Nanobody variants against a Bacteroidota translation initiation factor

The target is a translation initiation factor from Bacteroidota, or possibly one domain of it.

Target sequence: MAKKKKNKIGVMYSTNSNFEYEYESEPETLAIENQRLEVWIDRKNRGGKVATIIKGFVGKDSDLKDLGKALKSACGVGGSAKNGEIIIQGNVRDKVIELLQKKGYKCKRVGA

Starting nanobody, numbered sequentially along the chain: DVQLVESGGGLVQPGGSLRLSCVASGFDFDWYRMGWVRQAPGKGLEWVSYISYSGTTVYADSVEGRFAISRDNAKNTLYLQMNRLKPEDTAVYYCAKEYPHTKGGRYIVDLIAGQGTQVTVSS

Predicted complex (target, then binder):
């Protein structure tokens, strides 16, 4: 993150003052201590079932997938890593937070 | 409920200064990167500056050397000191909560912004 971005290229989407922007290139994966992960419980679009969602990872998709694999394996459940998020089946938020902290990540419980 | 309330805008002559403030509530202020974006009349949104949770600052080329972003985590307040203002700086300035992440191999910054404060630089 030392180099200034030359252009802000992206779609500015705003609903009630919400929007996003993107940079032209994929950033390098941040060191573990510099990640700021959020751990969510997601009930939407799941027919009443629950998933645990890890958001806020900054880095390469391959590294996201590696972390996802480790969390899936440790939790003994299904899941996926895509679109910058890791999805772990079930309400395993407390276990996921424990595992992430054991690996050295800073993480935050978000929501109920 | 995320709330961001900007203030400090106004009418100022070229070469003048203004200090913008943004009081935040409803979230853990010191967890997030904070920033300023602006929208000139009839234009799209332009990123201005951000300050990381640890105090690292980054500026757009158009304002570097003239603007200074700062934060007071104890007061949940973000600041933008704007010096040597130019007519081109005329815009509504929005305070933004930022959360950078990677999505589909792309570096994305999600923003939630306030209602804005008008800055007008005119002789």
């Amino acid at each position: 993150m030392a180099k200034k971005k030359k252009n802000k290229i992206g779609v500015m989407y705003s609903t009630n003052s919400n929007f996003e922007y993107e940079y032209e290139s994929e950033p390098e994966t941040l060191a573990i201590e510099n990640q700021r992960l959020e751990v969510w419980i997601d009930r939407k679009n799941r027919g009443g079932k629950v998933a645990t969602i890890i958001k806020g990872f900054v880095g390469k998709d391959s590294d996201l997938k590696d972390l996802g694999k480790a969390l899936k394996s440790a939790c003994g459940v299904g899941g996926s890593a895509k679109n910058g998020e890791i999805i772990i089946q079930g309400n395993v938020r407390d276990k996921v937070i424990e595992l992430l902290q054991k690996k050295g990540y800073k993480c935050k419980r978000v929501g109920a | 409920d995320v709330q961001l309330v900007e203030s400090g805008g106004g009418l100022v002559q070229p070469g003048g200064s203004l200090r913008l403030s943004c009081v935040a509530s409803g979230f853990d202020f010191d967890w997030y990167r904070m920033g300023w974006v602006r929208q000139a009349p009839g234009k799209g949104l332009e990123w201005v500056s951000y300050i990381s949770y640890s105090g690292t600052t980054v500026y757009a080329d158009s304002v570097e050397g003239r603007f200074a972003i700062s934060r007071d985590n104890a007061k949940n307040t973000l600041y933008l000191q704007m010096n040597r203002l130019k007519p081109e700086d005329t815009a509504v300035y929005y305070c933004a909560k930022e959360y950078p992440h990677t999505k589909g191999g792309r570096y994305i910054v999600d923003l939630i912004a306030g209602q804005g404060t008008q800055v007008t630089v005119s002789s």

All structures are computed models, and the binding outcomes drawn from them are predictions, not measurements.

The first variant, R106D/L111G, reverses a charge and removes a hydrophobic side chain in the binder's CDR3 loop. The starting design, which serves as the baseline, has no reliable placement on the target, so its contacts are unknown. The variant underperforms in silico. It is not reliably placed either, leaving the cause open.

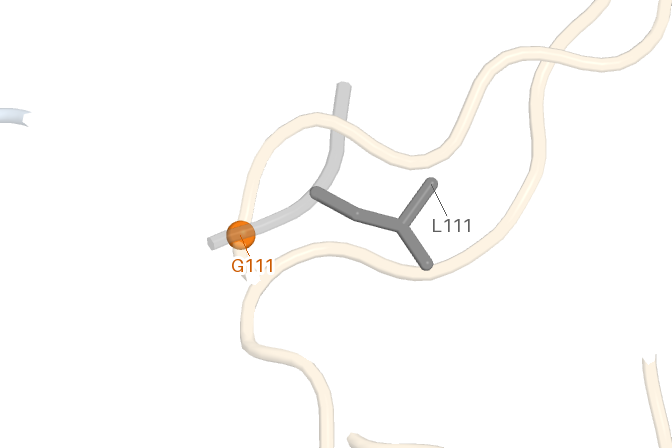
L111G, with the old binder overlaid on the new pose, the old side chain gray and the new orange; target residues, otherwise blue, are too distant to appear. Each close-up shows one of several predicted models, with close polar atoms joined by dashes; a bond that most other predictions lack is treated as absent in the text.

D28A/T102Y removes an acid from CDR1 and puts a large ring in place of a small polar CDR3 residue. Predicted affinity is lower than the baseline's. With the binding mode unresolved, neither swap can be tied to a lost contact.

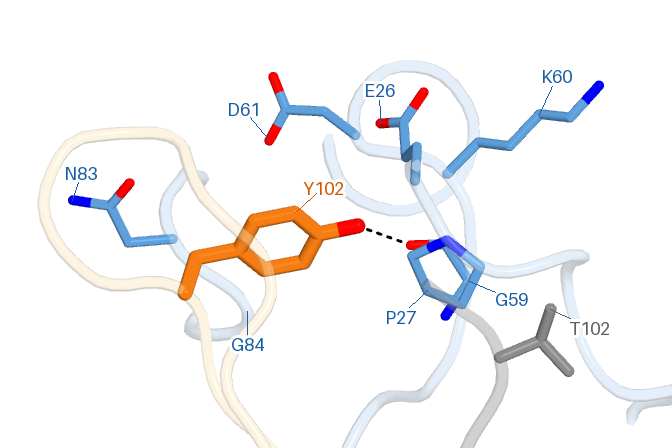
T102Y, with the old binder overlaid on the new pose, near target E26, P27, G59 and N83.

V109Y/L111K replaces two aliphatic residues late in CDR3 with an aromatic and a basic one. The pair is expected to hurt binding. The model is too uncertain to show whether bulk or charge is responsible.

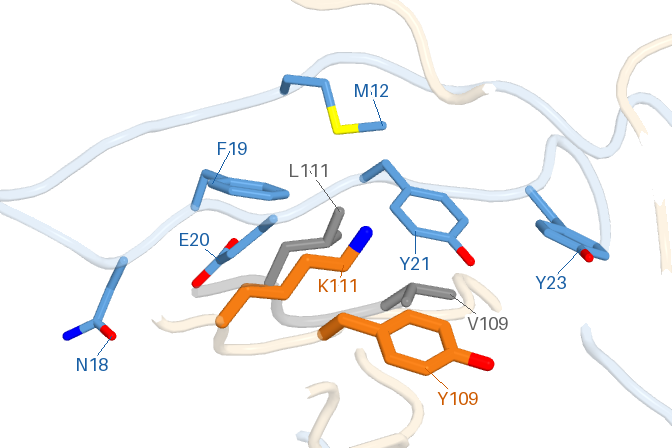
V109Y/L111K with target F19, E20, Y21 and Y23.

R106P trades a flexible, positive CDR3 residue for one that restricts the backbone. The swap is predicted to be damaging. Both replacements tried at this position remove arginine's charge, which may matter, but no trustworthy contacts are available to support the idea.

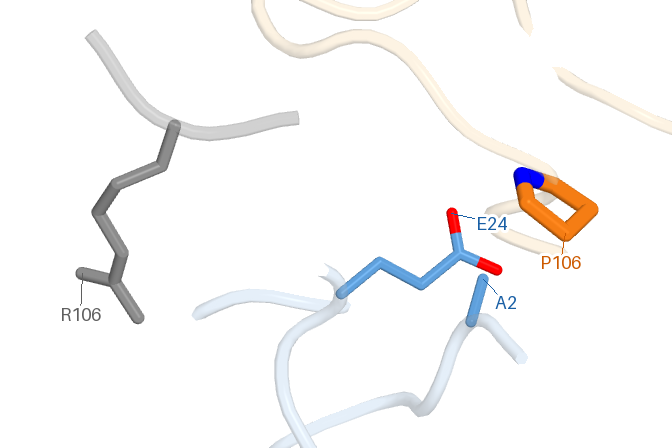
R106P, with the old binder overlaid on the new pose, near target A2 and E24.

Y59D/L111F introduces an acid just beyond CDR2 and enlarges binder position 111 while keeping it hydrophobic. This variant underperforms the baseline in silico, with no dependable contacts to explain why.

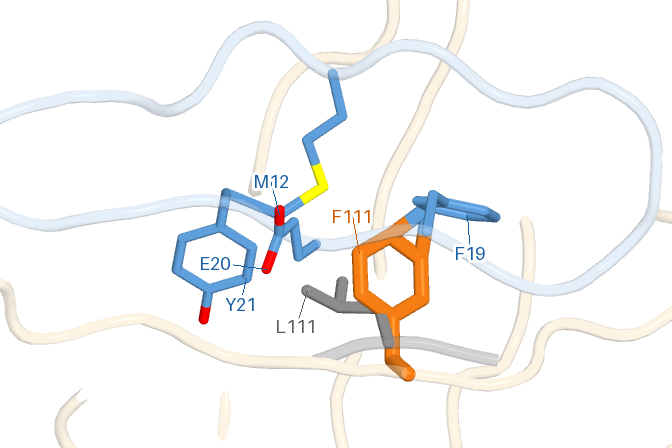
L111F with target M12, F19, E20 and Y21.

Y107W/L111Y places larger aromatic side chains at two CDR3 positions. Predicted affinity is lower, and the starting design remains the baseline. The uncertain placement again leaves the result unexplained.

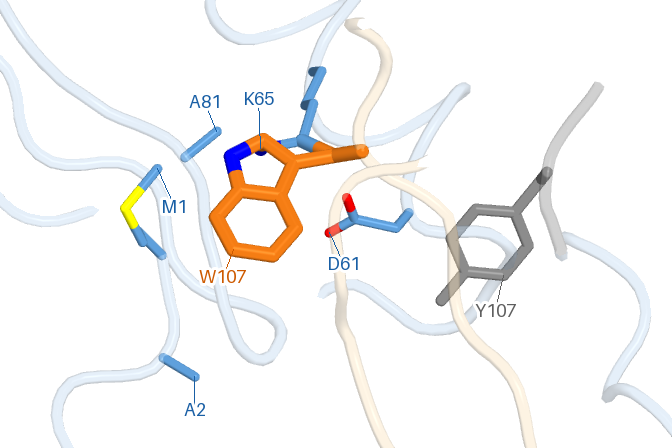
Y107W, with the old binder overlaid on the new pose, near target M1, A2, D61, K65 and A81.

H101Y/L111I exchanges a CDR3 histidine for tyrosine and a leucine for its beta-branched isomer. The variant outperforms the starting design in silico and becomes the baseline, now with an interpretable interface. Binder Y101 rests against target G56, while I111 lies against target F19 and Y21 and shares a main-chain hydrogen bond with F19. Isoleucine favors an extended backbone, which may suit pairing with this target strand, although the two swaps' contributions cannot be separated.

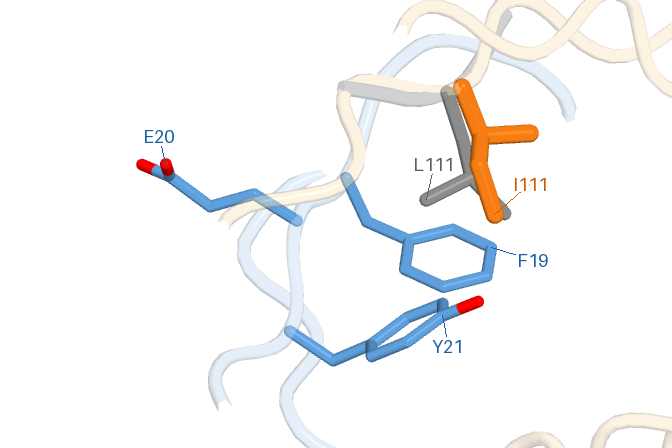
L111I with target F19, E20 and Y21.

D110V removes a binder acid that sits close to the similarly charged target E20. Predicted affinity is far lower, and the binder loses its defined placement. Relief of charge repulsion would suggest the opposite result, so the contacts do not explain it. The aspartate may instead support the shape of CDR3.

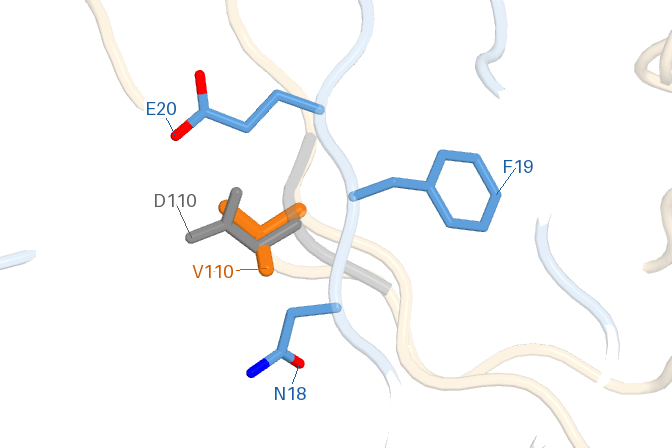
D110V with target N18, F19 and E20.

Y99H/P100D alters the early part of CDR3. In the baseline, Y99 lies against target E38, K55 and G56 and hydrogen-bonds to the G56 backbone, while P100 grazes target G56 and V58. The pair is predicted to be severely damaging, and no reliable complex emerges. A smaller ring may cover this patch poorly, or replacing proline with an acid may loosen the loop.

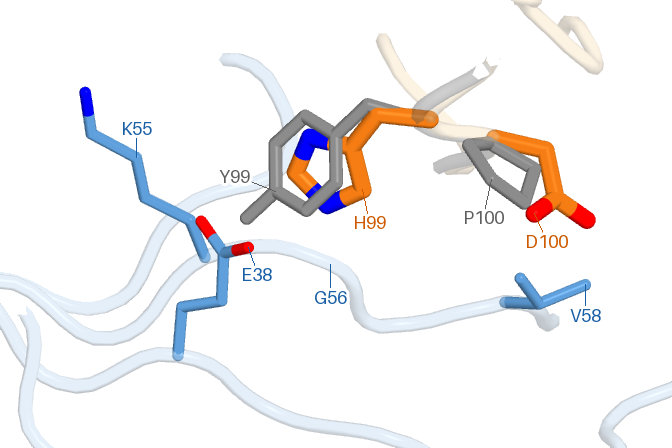
Y99H/P100D with target E38, K55, G56 and V58.

R106N/Y107E changes two neighbors farther along the loop. Binder R106 forms a salt bridge with target E22, and Y107 contacts target Y23, P27 and V58 while pairing with the Y23 backbone. The variant underperforms by a wide margin in silico. Its contacts cannot be assigned, but losing a positive charge and adding an acid near target E22 is plausibly unfavorable, as is removing a ring from a hydrophobic patch.

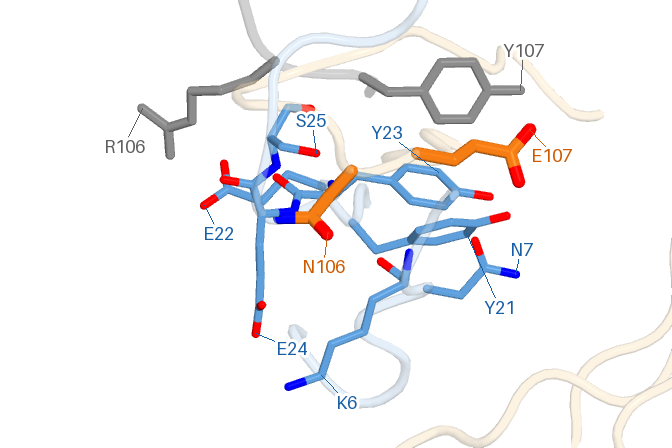
R106N/Y107E, overlaid on the baseline pose, with target Y21, E22, Y23 and E24.

Y32R/Y99F replaces two binder tyrosines that meet target E38. Y32, in CDR1, touches and hydrogen-bonds to that acid, while Y99 also reaches target K55 and G56. Together the swaps are expected to hurt greatly, and the placement becomes uncertain. Arginine could in principle pair with glutamate, but it may not reproduce the tyrosine's geometry. This variant alone cannot assign the loss to either swap.

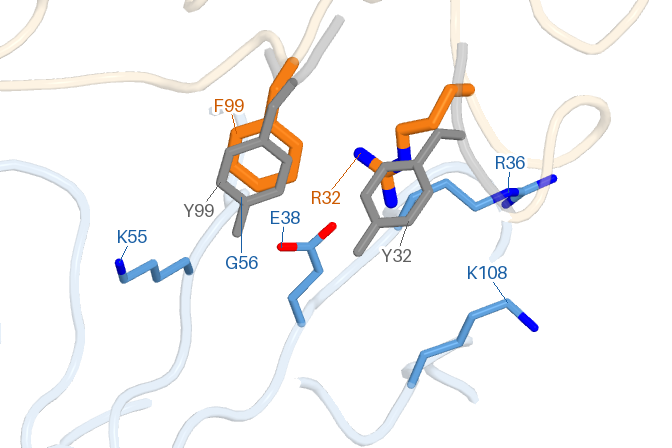
Y32R/Y99F with target R36, E38, K55, G56 and K108.

Y99F alone removes the hydroxyl from the tyrosine that hydrogen-bonds to the target G56 backbone. The swap is predicted to be advantageous and joins the baseline. F99 keeps the contacts with target E38, K55 and G56. The binder shifts, losing both that hydrogen bond and a main-chain bond between its G105 and target E26. The ring therefore seems to matter more than the hydroxyl, and Y32R becomes the likely cause of the preceding loss.

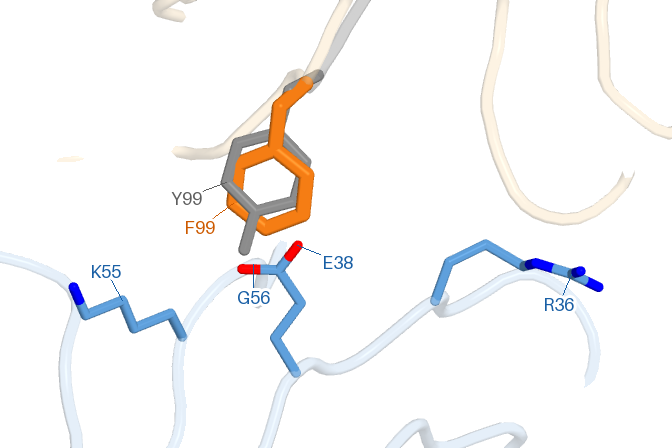
Y99F with target R36, E38, K55 and G56.

W31Y/Y53Q reduces the size of one residue in CDR1 and one in CDR2. Binder W31 lies against target R36, K106, C107 and K108, and Y53 also touches R36. Predicted affinity is higher, so both swaps are carried forward. In a shifted pose, Q53 still meets R36, while Y31 keeps the tryptophan's partners and adds hydrogen bonds to the backbone of target L37, K106 and C107. A hydroxyl that reaches these backbone groups is a plausible source of the gain, though neither swap is tested alone.

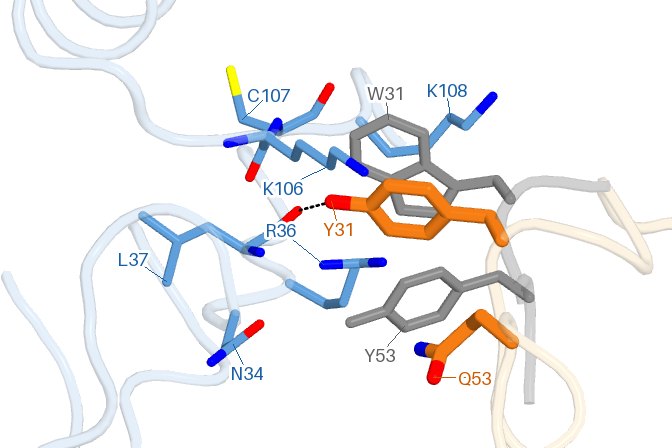
W31Y/Y53Q with target R36, L37, K106, C107 and K108.

V109T/I111D makes the end of CDR3 more polar. Binder V109 lightly brushes target F19 and Y21, and I111 rests on F19. The variant is expected to hurt binding substantially. T109 only grazes Y21, and D111 leaves F19 for a marginal contact with target N18. The binder moves, gaining contacts from W47 to target Y21 and from P100 to target V58, plus a salt bridge from R106 to target E22, but Y31 loses its bond to target C107. These gains apparently cannot offset replacing a hydrophobic partner of F19 with a charge.

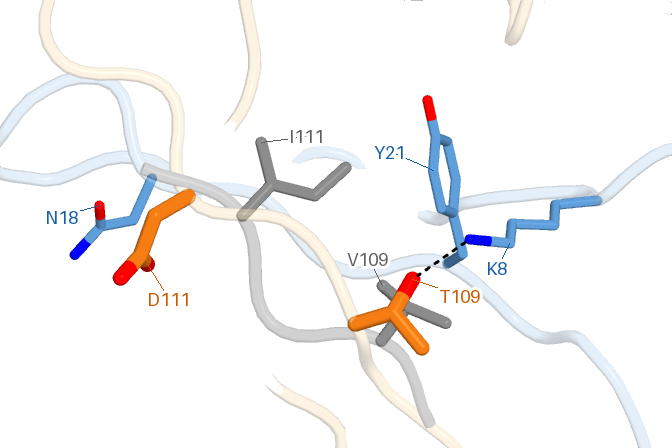
V109T/I111D, with the old binder overlaid on the new pose, near target K8, N18 and Y21.

G105I adds a branched side chain where CDR3 skims target S25, E26 and P27. Predicted affinity is much lower, with no dependable binding mode. The loop may need glycine's backbone freedom, or there may be too little room for isoleucine.

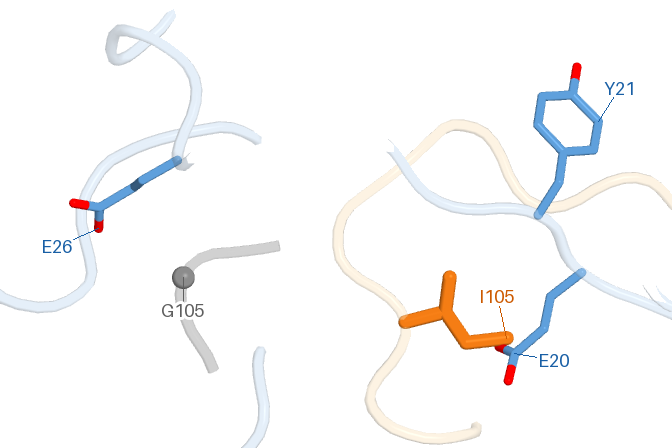
G105I, overlaid on the baseline pose, with target E20, Y21 and E26.

T102L puts a larger, nonpolar residue in the middle of CDR3. The threonine sits against target P27 and V58, pairs its main chain with target F57, and makes further hydrogen bonds to the backbone of F57 and G59. The swap is predicted to be highly damaging, and the new contacts cannot be resolved. Leucine lacks a hydroxyl and probably fits this loop poorly, a reading consistent with the earlier variant containing T102Y.

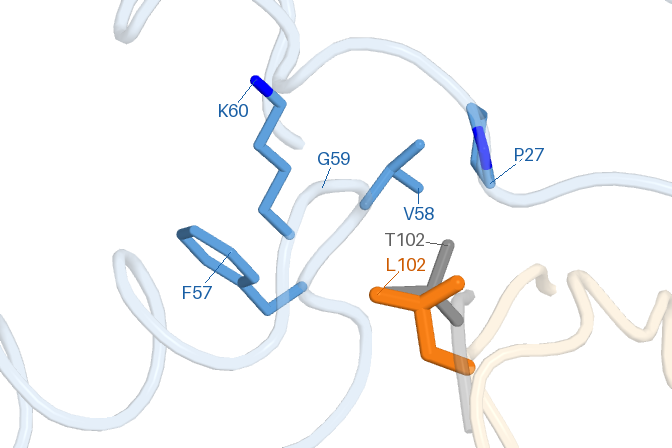
T102L, overlaid on the baseline pose, with target P27, F57, V58, G59 and K60.

The best design overall carries W31Y/Y53Q/Y99F/H101Y/L111I. It far outperforms the starting design in silico, and its interface is modeled with moderate confidence.

Final sequence: DVQLVESGGGLVQPGGSLRLSCVASGFDFDYYRMGWVRQAPGKGLEWVSYISQSGTTVYADSVEGRFAISRDNAKNTLYLQMNRLKPEDTAVYYCAKEFPYTKGGRYIVDIIAGQGTQVTVSS

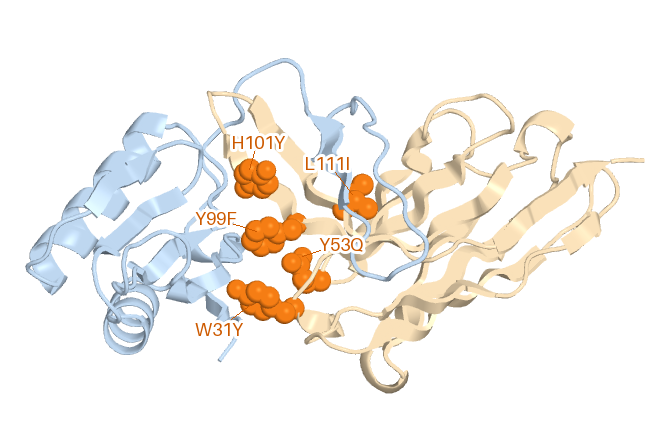
The final complex, with the target pale blue, the binder pale orange and the side chains that differ from the start as orange spheres.

The predictions favor a binder that combines aromatic packing with hydrogen bonds to the target backbone. In CDR1, this means tyrosine at 31 for the backbone around target C107, tyrosine at 32 for target E38, and an acid at 28 for a salt bridge with target K108. Glutamine at 53 maintains contact with target R36. In CDR3, the preferred set is phenylalanine at 99 and tyrosine at 101 over target G56, a small hydroxyl-bearing residue at 102 for target F57 and G59, tyrosine at 107 against target Y23 and V58, and isoleucine at 111 on target F19.

The predictions disfavor bulk at binder positions 102 and 105, arginine at 32, and replacement of R106 or D110, even though D110 can lie near a target acid. Charged residues at the hydrophobic positions 107 and 111 also appear unfavorable, although that evidence comes only from paired swaps.